# Side-chain requirements for a nanobody against a YqgF/RNase H-like protein

The target is a YqgF/RNase H-like domain-containing protein from Candidatus Peregrinibacteria, and the sequence used here may represent a single domain of it. The site centers on a helix that presents glutamates at one end and a run of small, mostly nonpolar residues farther along.

Target sequence: MSSPTVLGFDIGTRHTGVAIAFADSGMAVTKDTIDHTSNEELLASIGALVAQHHVKHCILGLPRLPGGEEGGQAAFVRSIGDKLAQKGMKVSYIDERYTTARNSQYDGNAAAACSILTIYLERTKNLT

Starting nanobody (VHH) sequence: EVQLVESGGGLVQAGGSLRLSCVASGITVRDHPMAWYRQPPGNERDWVATIFRDWIMEADSVKGRFTVSRDNAKNTLYLQMNSLEPEDTATYYCWDKTNKIWGQGTLVTVSS

All structures and binding effects described here are computed predictions, not experimental observations. Residues are numbered sequentially along each chain, not by an antibody scheme. Each candidate is built on, and compared with, the best design so far, called the baseline.

## The CDRs along the target helix

The first candidate pairs T50S in CDR2 with K97L in CDR3. The binder's Thr50 only grazes target Ala44, while its Lys97 rests against target Ser45. Together the swaps are computed to be roughly neutral, and neither is kept. Ser50 still grazes Ala44, and Leu97 meets target Leu49 instead of Ser45. The two effects may each be small, or they may cancel.

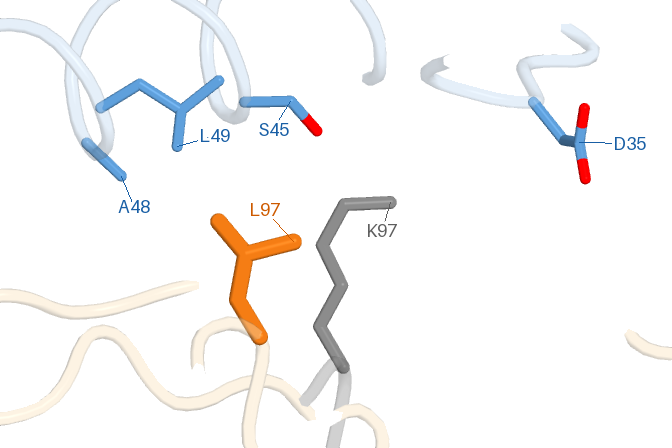
The K97L swap beside target Asp35, Ser45, Ala48 and Leu49, with the old side chain in gray, the new one in orange and target residues in blue. In every panel, a dashed line is a polar contact in that particular model; the text goes by what most predictions agree on, which may be fewer bonds.

P33I replaces a CDR1 proline that lies against target Ala48. This swap is computed to be strongly favorable, and the candidate becomes the baseline. Ile33 keeps Ala48 and also reaches target Leu49, although binder Trp55 loses its packing against target Ala44. The longer, branched side chain probably buries more of the helix's nonpolar surface.

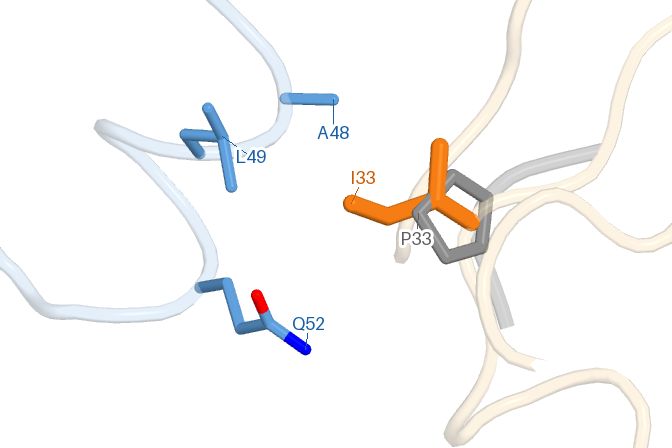
The P33I swap with target Ala48, Leu49 and Gln52.

The next candidate combines I33Y with A59D, changing the isoleucine on target Ala48 and Leu49 and a CDR2 alanine that skims target Glu40. The pair is computed to be strongly unfavorable, and no reliable binding pose emerges. Tyrosine may be too bulky, or aspartate may repel Glu40, but the two cannot be separated.

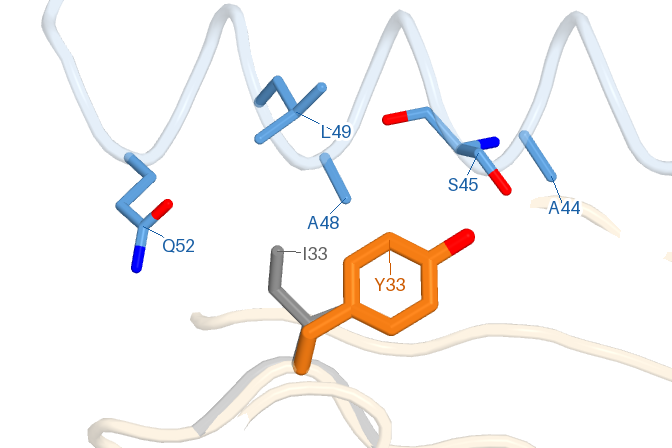
The I33Y swap, laid onto the baseline pose, with target Ala44, Ser45, Ala48, Leu49 and Gln52.

M57K puts a charge in place of the CDR2 methionine that spans target Glu40, Leu43 and Ala44. The computed effect is highly unfavorable. Lys57 retains only Ala44, and binder Trp55 loses both its hydrogen bond to the Ala44 backbone and its contact with target Lys87. A new salt bridge between binder Glu44 and target Arg14 apparently cannot make up for these losses.

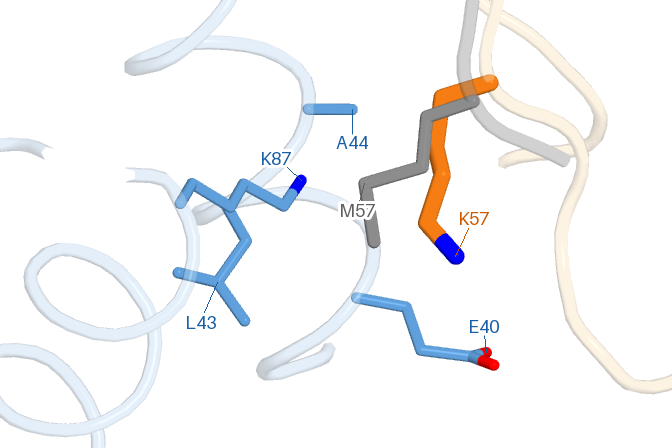
The M57K swap with target Glu40, Leu43, Ala44 and Lys87.

I33N and W55H are tried together. In the baseline, Ile33 covers target Ala48 and Leu49, while Trp55 in CDR2 hydrogen-bonds to the backbone of target Ala44 and lies over Gly47, Ala48 and Lys87. The candidate is computed to be very unfavorable and cannot be placed on the target with confidence. Both replacements are more polar, so either could weaken the nonpolar packing.

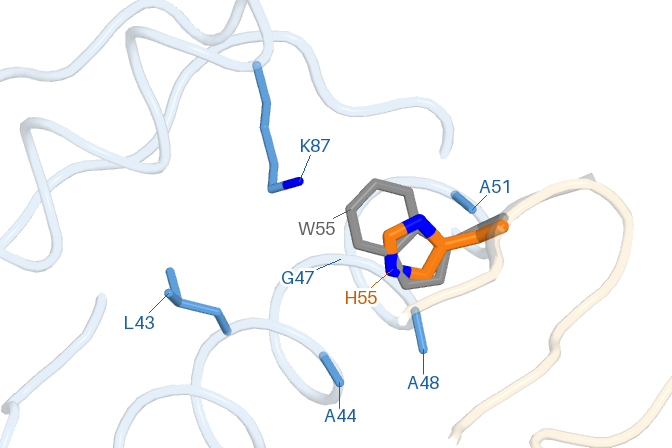
The W55H swap near target Ala44, Gly47, Ala48 and Lys87.

F52Y adds a hydroxyl to the CDR2 ring that touches target Ala51 and Gln52. Predicted binding is essentially unchanged, so Phe52 stays. Tyr52 meets the same two residues, which suggests that the hydroxyl has little to contribute.

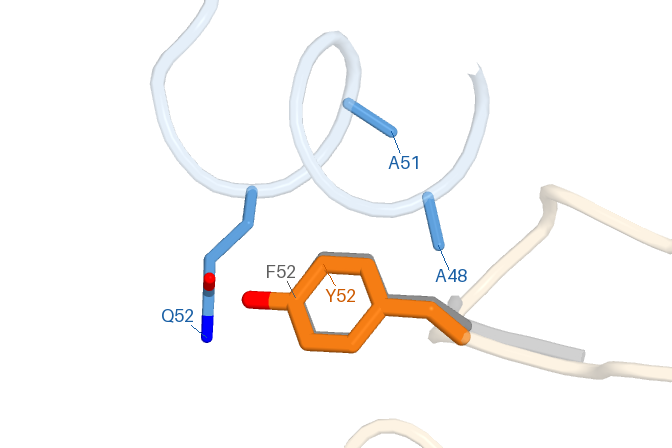
The F52Y swap with target Ala48, Ala51 and Gln52.

## Positions facing target Ala44 and Ala48

Another candidate joins I33K to T50N. Binder Ile33 sits on target Ala48 and Leu49, and Thr50 lightly brushes target Ala44 and Ala48. The combination is computed to be strongly unfavorable, leaving no dependable pose. A charge probably suits this nonpolar patch poorly, although the asparagine may also be responsible.

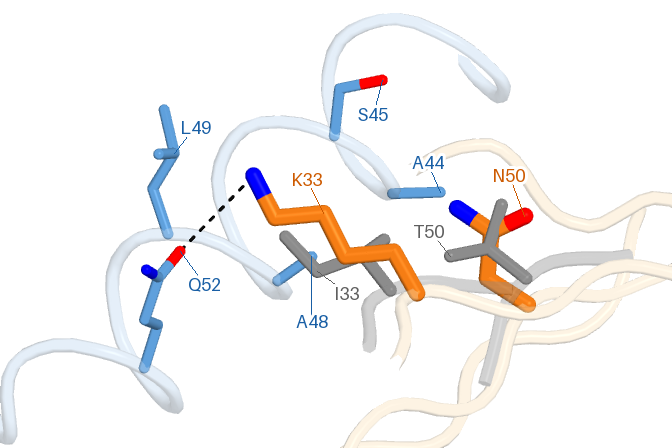
The I33K and T50N swaps with target Ala44, Ser45, Ala48, Leu49 and Gln52.

T50P and A59P alter two CDR2 residues with marginal contacts, the former with target Ala44 and Ala48 and the latter with target Glu40. The computed outcome is markedly unfavorable, with no trustworthy model of the complex. Proline restricts the backbone and lacks an amide hydrogen, so either swap might distort the strands supporting CDR2.

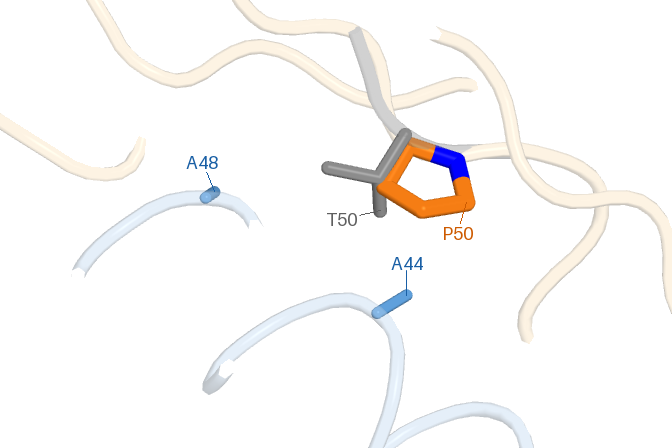
The T50P swap, laid onto the baseline pose, with target Ala44 and Ala48.

T50S now appears alone, removing a methyl group from the threonine at the edge of target Ala44 and Ala48. It is computed to be strongly unfavorable, and the pose becomes uncertain. The sparse contacts do not explain this. Because the same swap is tolerated alongside binder Pro33 and Leu97 in the first candidate, its effect seems to depend on the surrounding sequence.

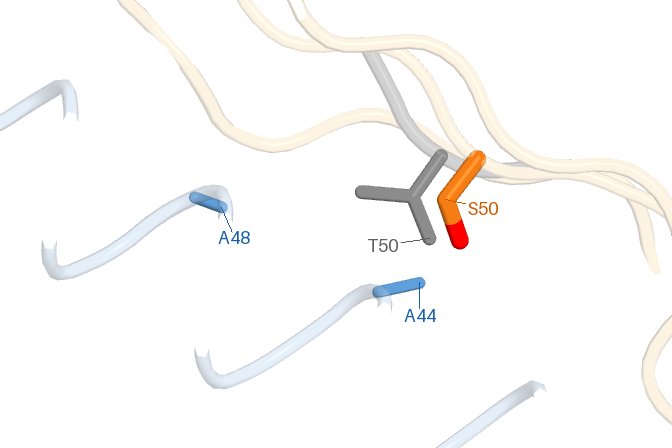
The T50S swap with target Ala44 and Ala48.

W55E exchanges the tryptophan that covers target Gly47, Ala48 and Lys87, and bonds to the Ala44 backbone, for an acid. The prediction is highly unfavorable and yields no reliable placement. Glutamate presumably cannot cover this flat stretch of helix as an indole ring does, even with a target lysine nearby.

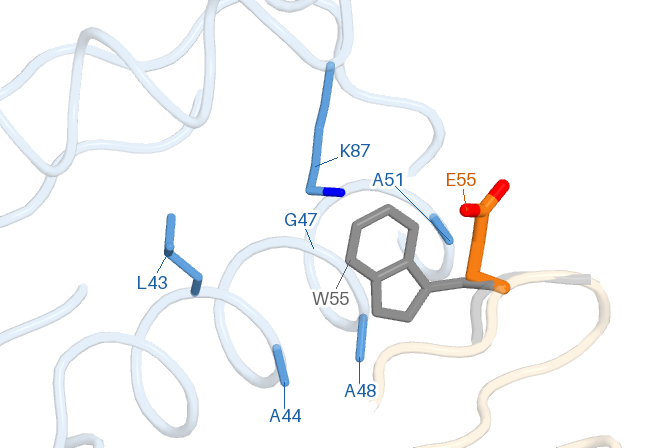
The W55E swap, laid onto the baseline pose, near target Ala44, Gly47, Ala48 and Lys87.

I33T with T50H changes both the binder's packing on target Ala48 and Leu49 and its glancing contact with Ala44 and Ala48. These swaps are computed to be very unfavorable, and the binding geometry is left unresolved. Threonine offers less nonpolar surface than isoleucine, and histidine may crowd its neighbors, but neither cause is isolated.

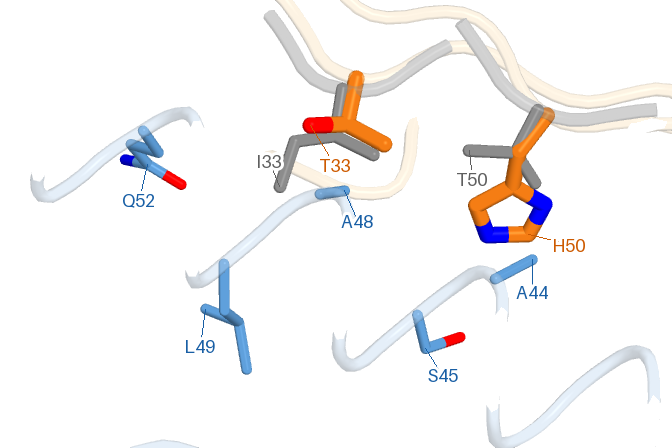
The I33T and T50H swaps with target Ala44, Ser45, Ala48, Leu49 and Gln52.

I33V trims one carbon from the side chain that bridges target Ala48 and Leu49. The swap is computed to be unfavorable. Val33 holds Ala48 but, like the original proline, falls short of Leu49. This supports the inference that isoleucine's advantage lies in its reach.

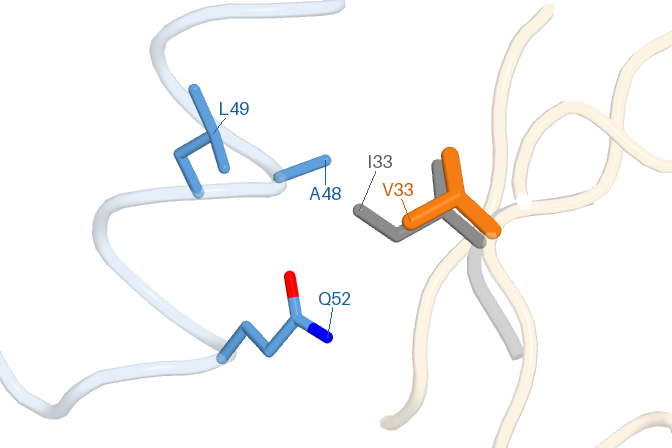
The I33V swap with target Ala48, Leu49 and Gln52.

T50F introduces an aromatic ring where threonine just reaches target Ala44 and Ala48. A strongly unfavorable effect is computed, and no credible pose results. The ring may not fit between the two proteins, since light contact need not imply spare room.

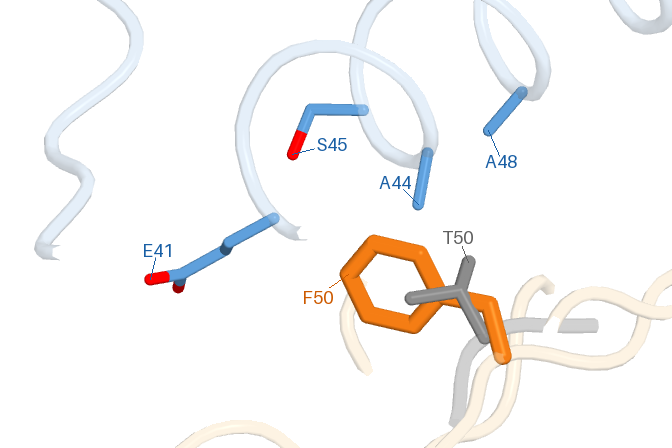
The T50F swap with target Glu41, Ala44, Ser45 and Ala48.

## The flanks of the helical site

M57F places a ring at the position where methionine contacts target Glu40, Leu43 and Ala44. It is computed to be highly unfavorable. Phe57 keeps Leu43 and Ala44 but not Glu40, and binder Trp55 loses its backbone hydrogen bond and its packing on target Ala48. Taken with the lysine result, this suggests that the position needs both nonpolar character and a slender, flexible shape.

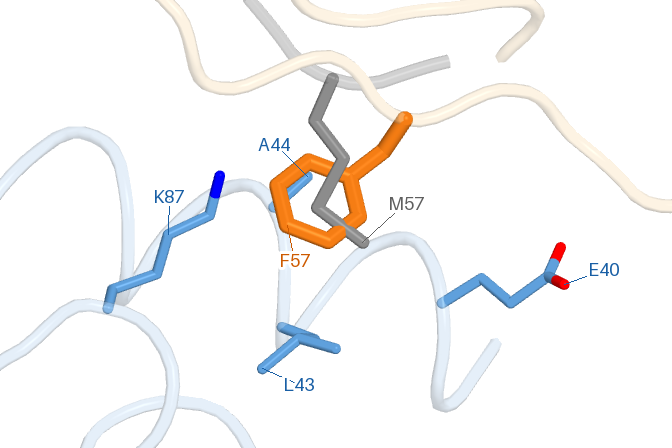
The M57F swap with target Glu40, Leu43, Ala44 and Lys87.

In CDR3, K97M is combined with N99S. Lys97 now only skims target Ile34 and Ser45, and Asn99 has no persistent target contact. The pair is computed to be favorable, and both swaps join P33I in the baseline. Met97 packs against target Ile34 and Leu49, while Ser99 still lacks a steady partner. Binder Ile33 also gains target Gln52, and binder Lys100 forms a salt bridge with target Asp32. Added nonpolar packing is a plausible explanation, but neither swap is tested alone.

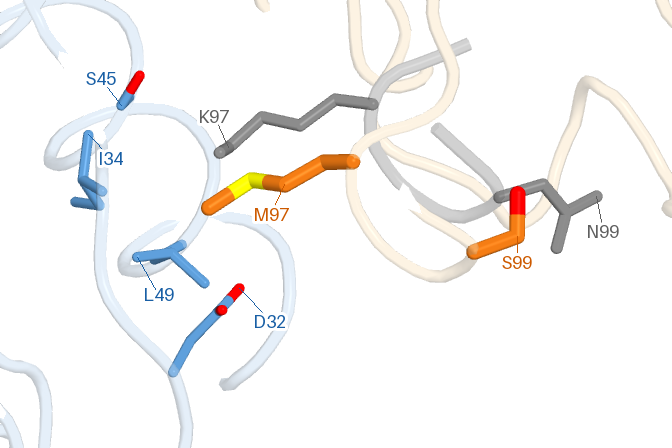
The K97M and N99S swaps with target Asp32, Ile34, Ser45 and Leu49.

F52L substitutes an aliphatic side chain for the ring against target Ala51 and Gln52. The swap is computed to be about neutral and is not carried forward. Leu52 preserves both contacts, so aromaticity appears dispensable here, although binder Met57 no longer touches target Glu40.

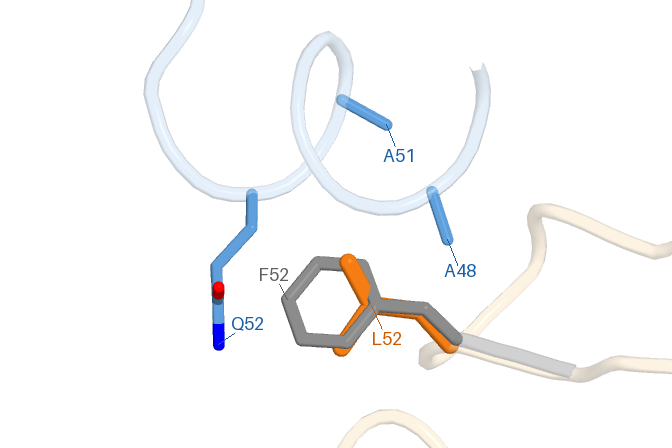
The F52L swap with target Ala48, Ala51 and Gln52.

## The interface as a whole

The best design carries P33I, K97M and N99S. It is computed to be far more favorable than the starting nanobody, and its interface is predicted with confidence.

Final sequence: EVQLVESGGGLVQAGGSLRLSCVASGITVRDHIMAWYRQPPGNERDWVATIFRDWIMEADSVKGRFTVSRDNAKNTLYLQMNSLEPEDTATYYCWDMTSKIWGQGTLVTVSS

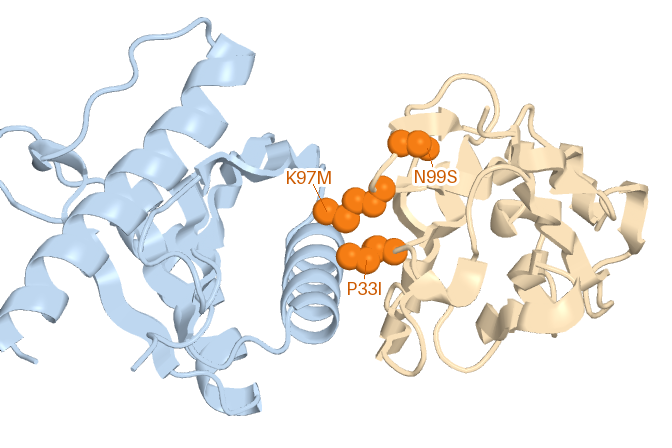
The final complex, with the target in pale blue, the binder in pale orange and the side chains changed by P33I, K97M and N99S as orange spheres.

The predictions favor a binder that covers the target helix with closely fitted nonpolar side chains. These are isoleucine at position 33 reaching target Ala48, Leu49 and Gln52, tryptophan at 55 over Gly47 and Ala48, and flexible methionine at 57 along Glu40, Leu43 and Ala44. Methionine at 97, introduced with serine at 99, extends the packing to target Ile34, while binder Lys100 pairs with target Asp32. The binder's framework residues Tyr37, Trp47 and Asp60 engage the end of the helix bearing Glu40 and Glu41, though no swap tests them.

Binder position 52 is permissive, accepting phenylalanine, tyrosine or leucine, whereas position 50 is best left as threonine despite its faint contacts. The predictions disfavor shortening Ile33, placing an acid at 55, and putting either lysine or a rigid ring at 57. Polar, charged or aromatic residues at 33 and prolines in CDR2 also fare poorly, although that evidence comes only from paired swaps.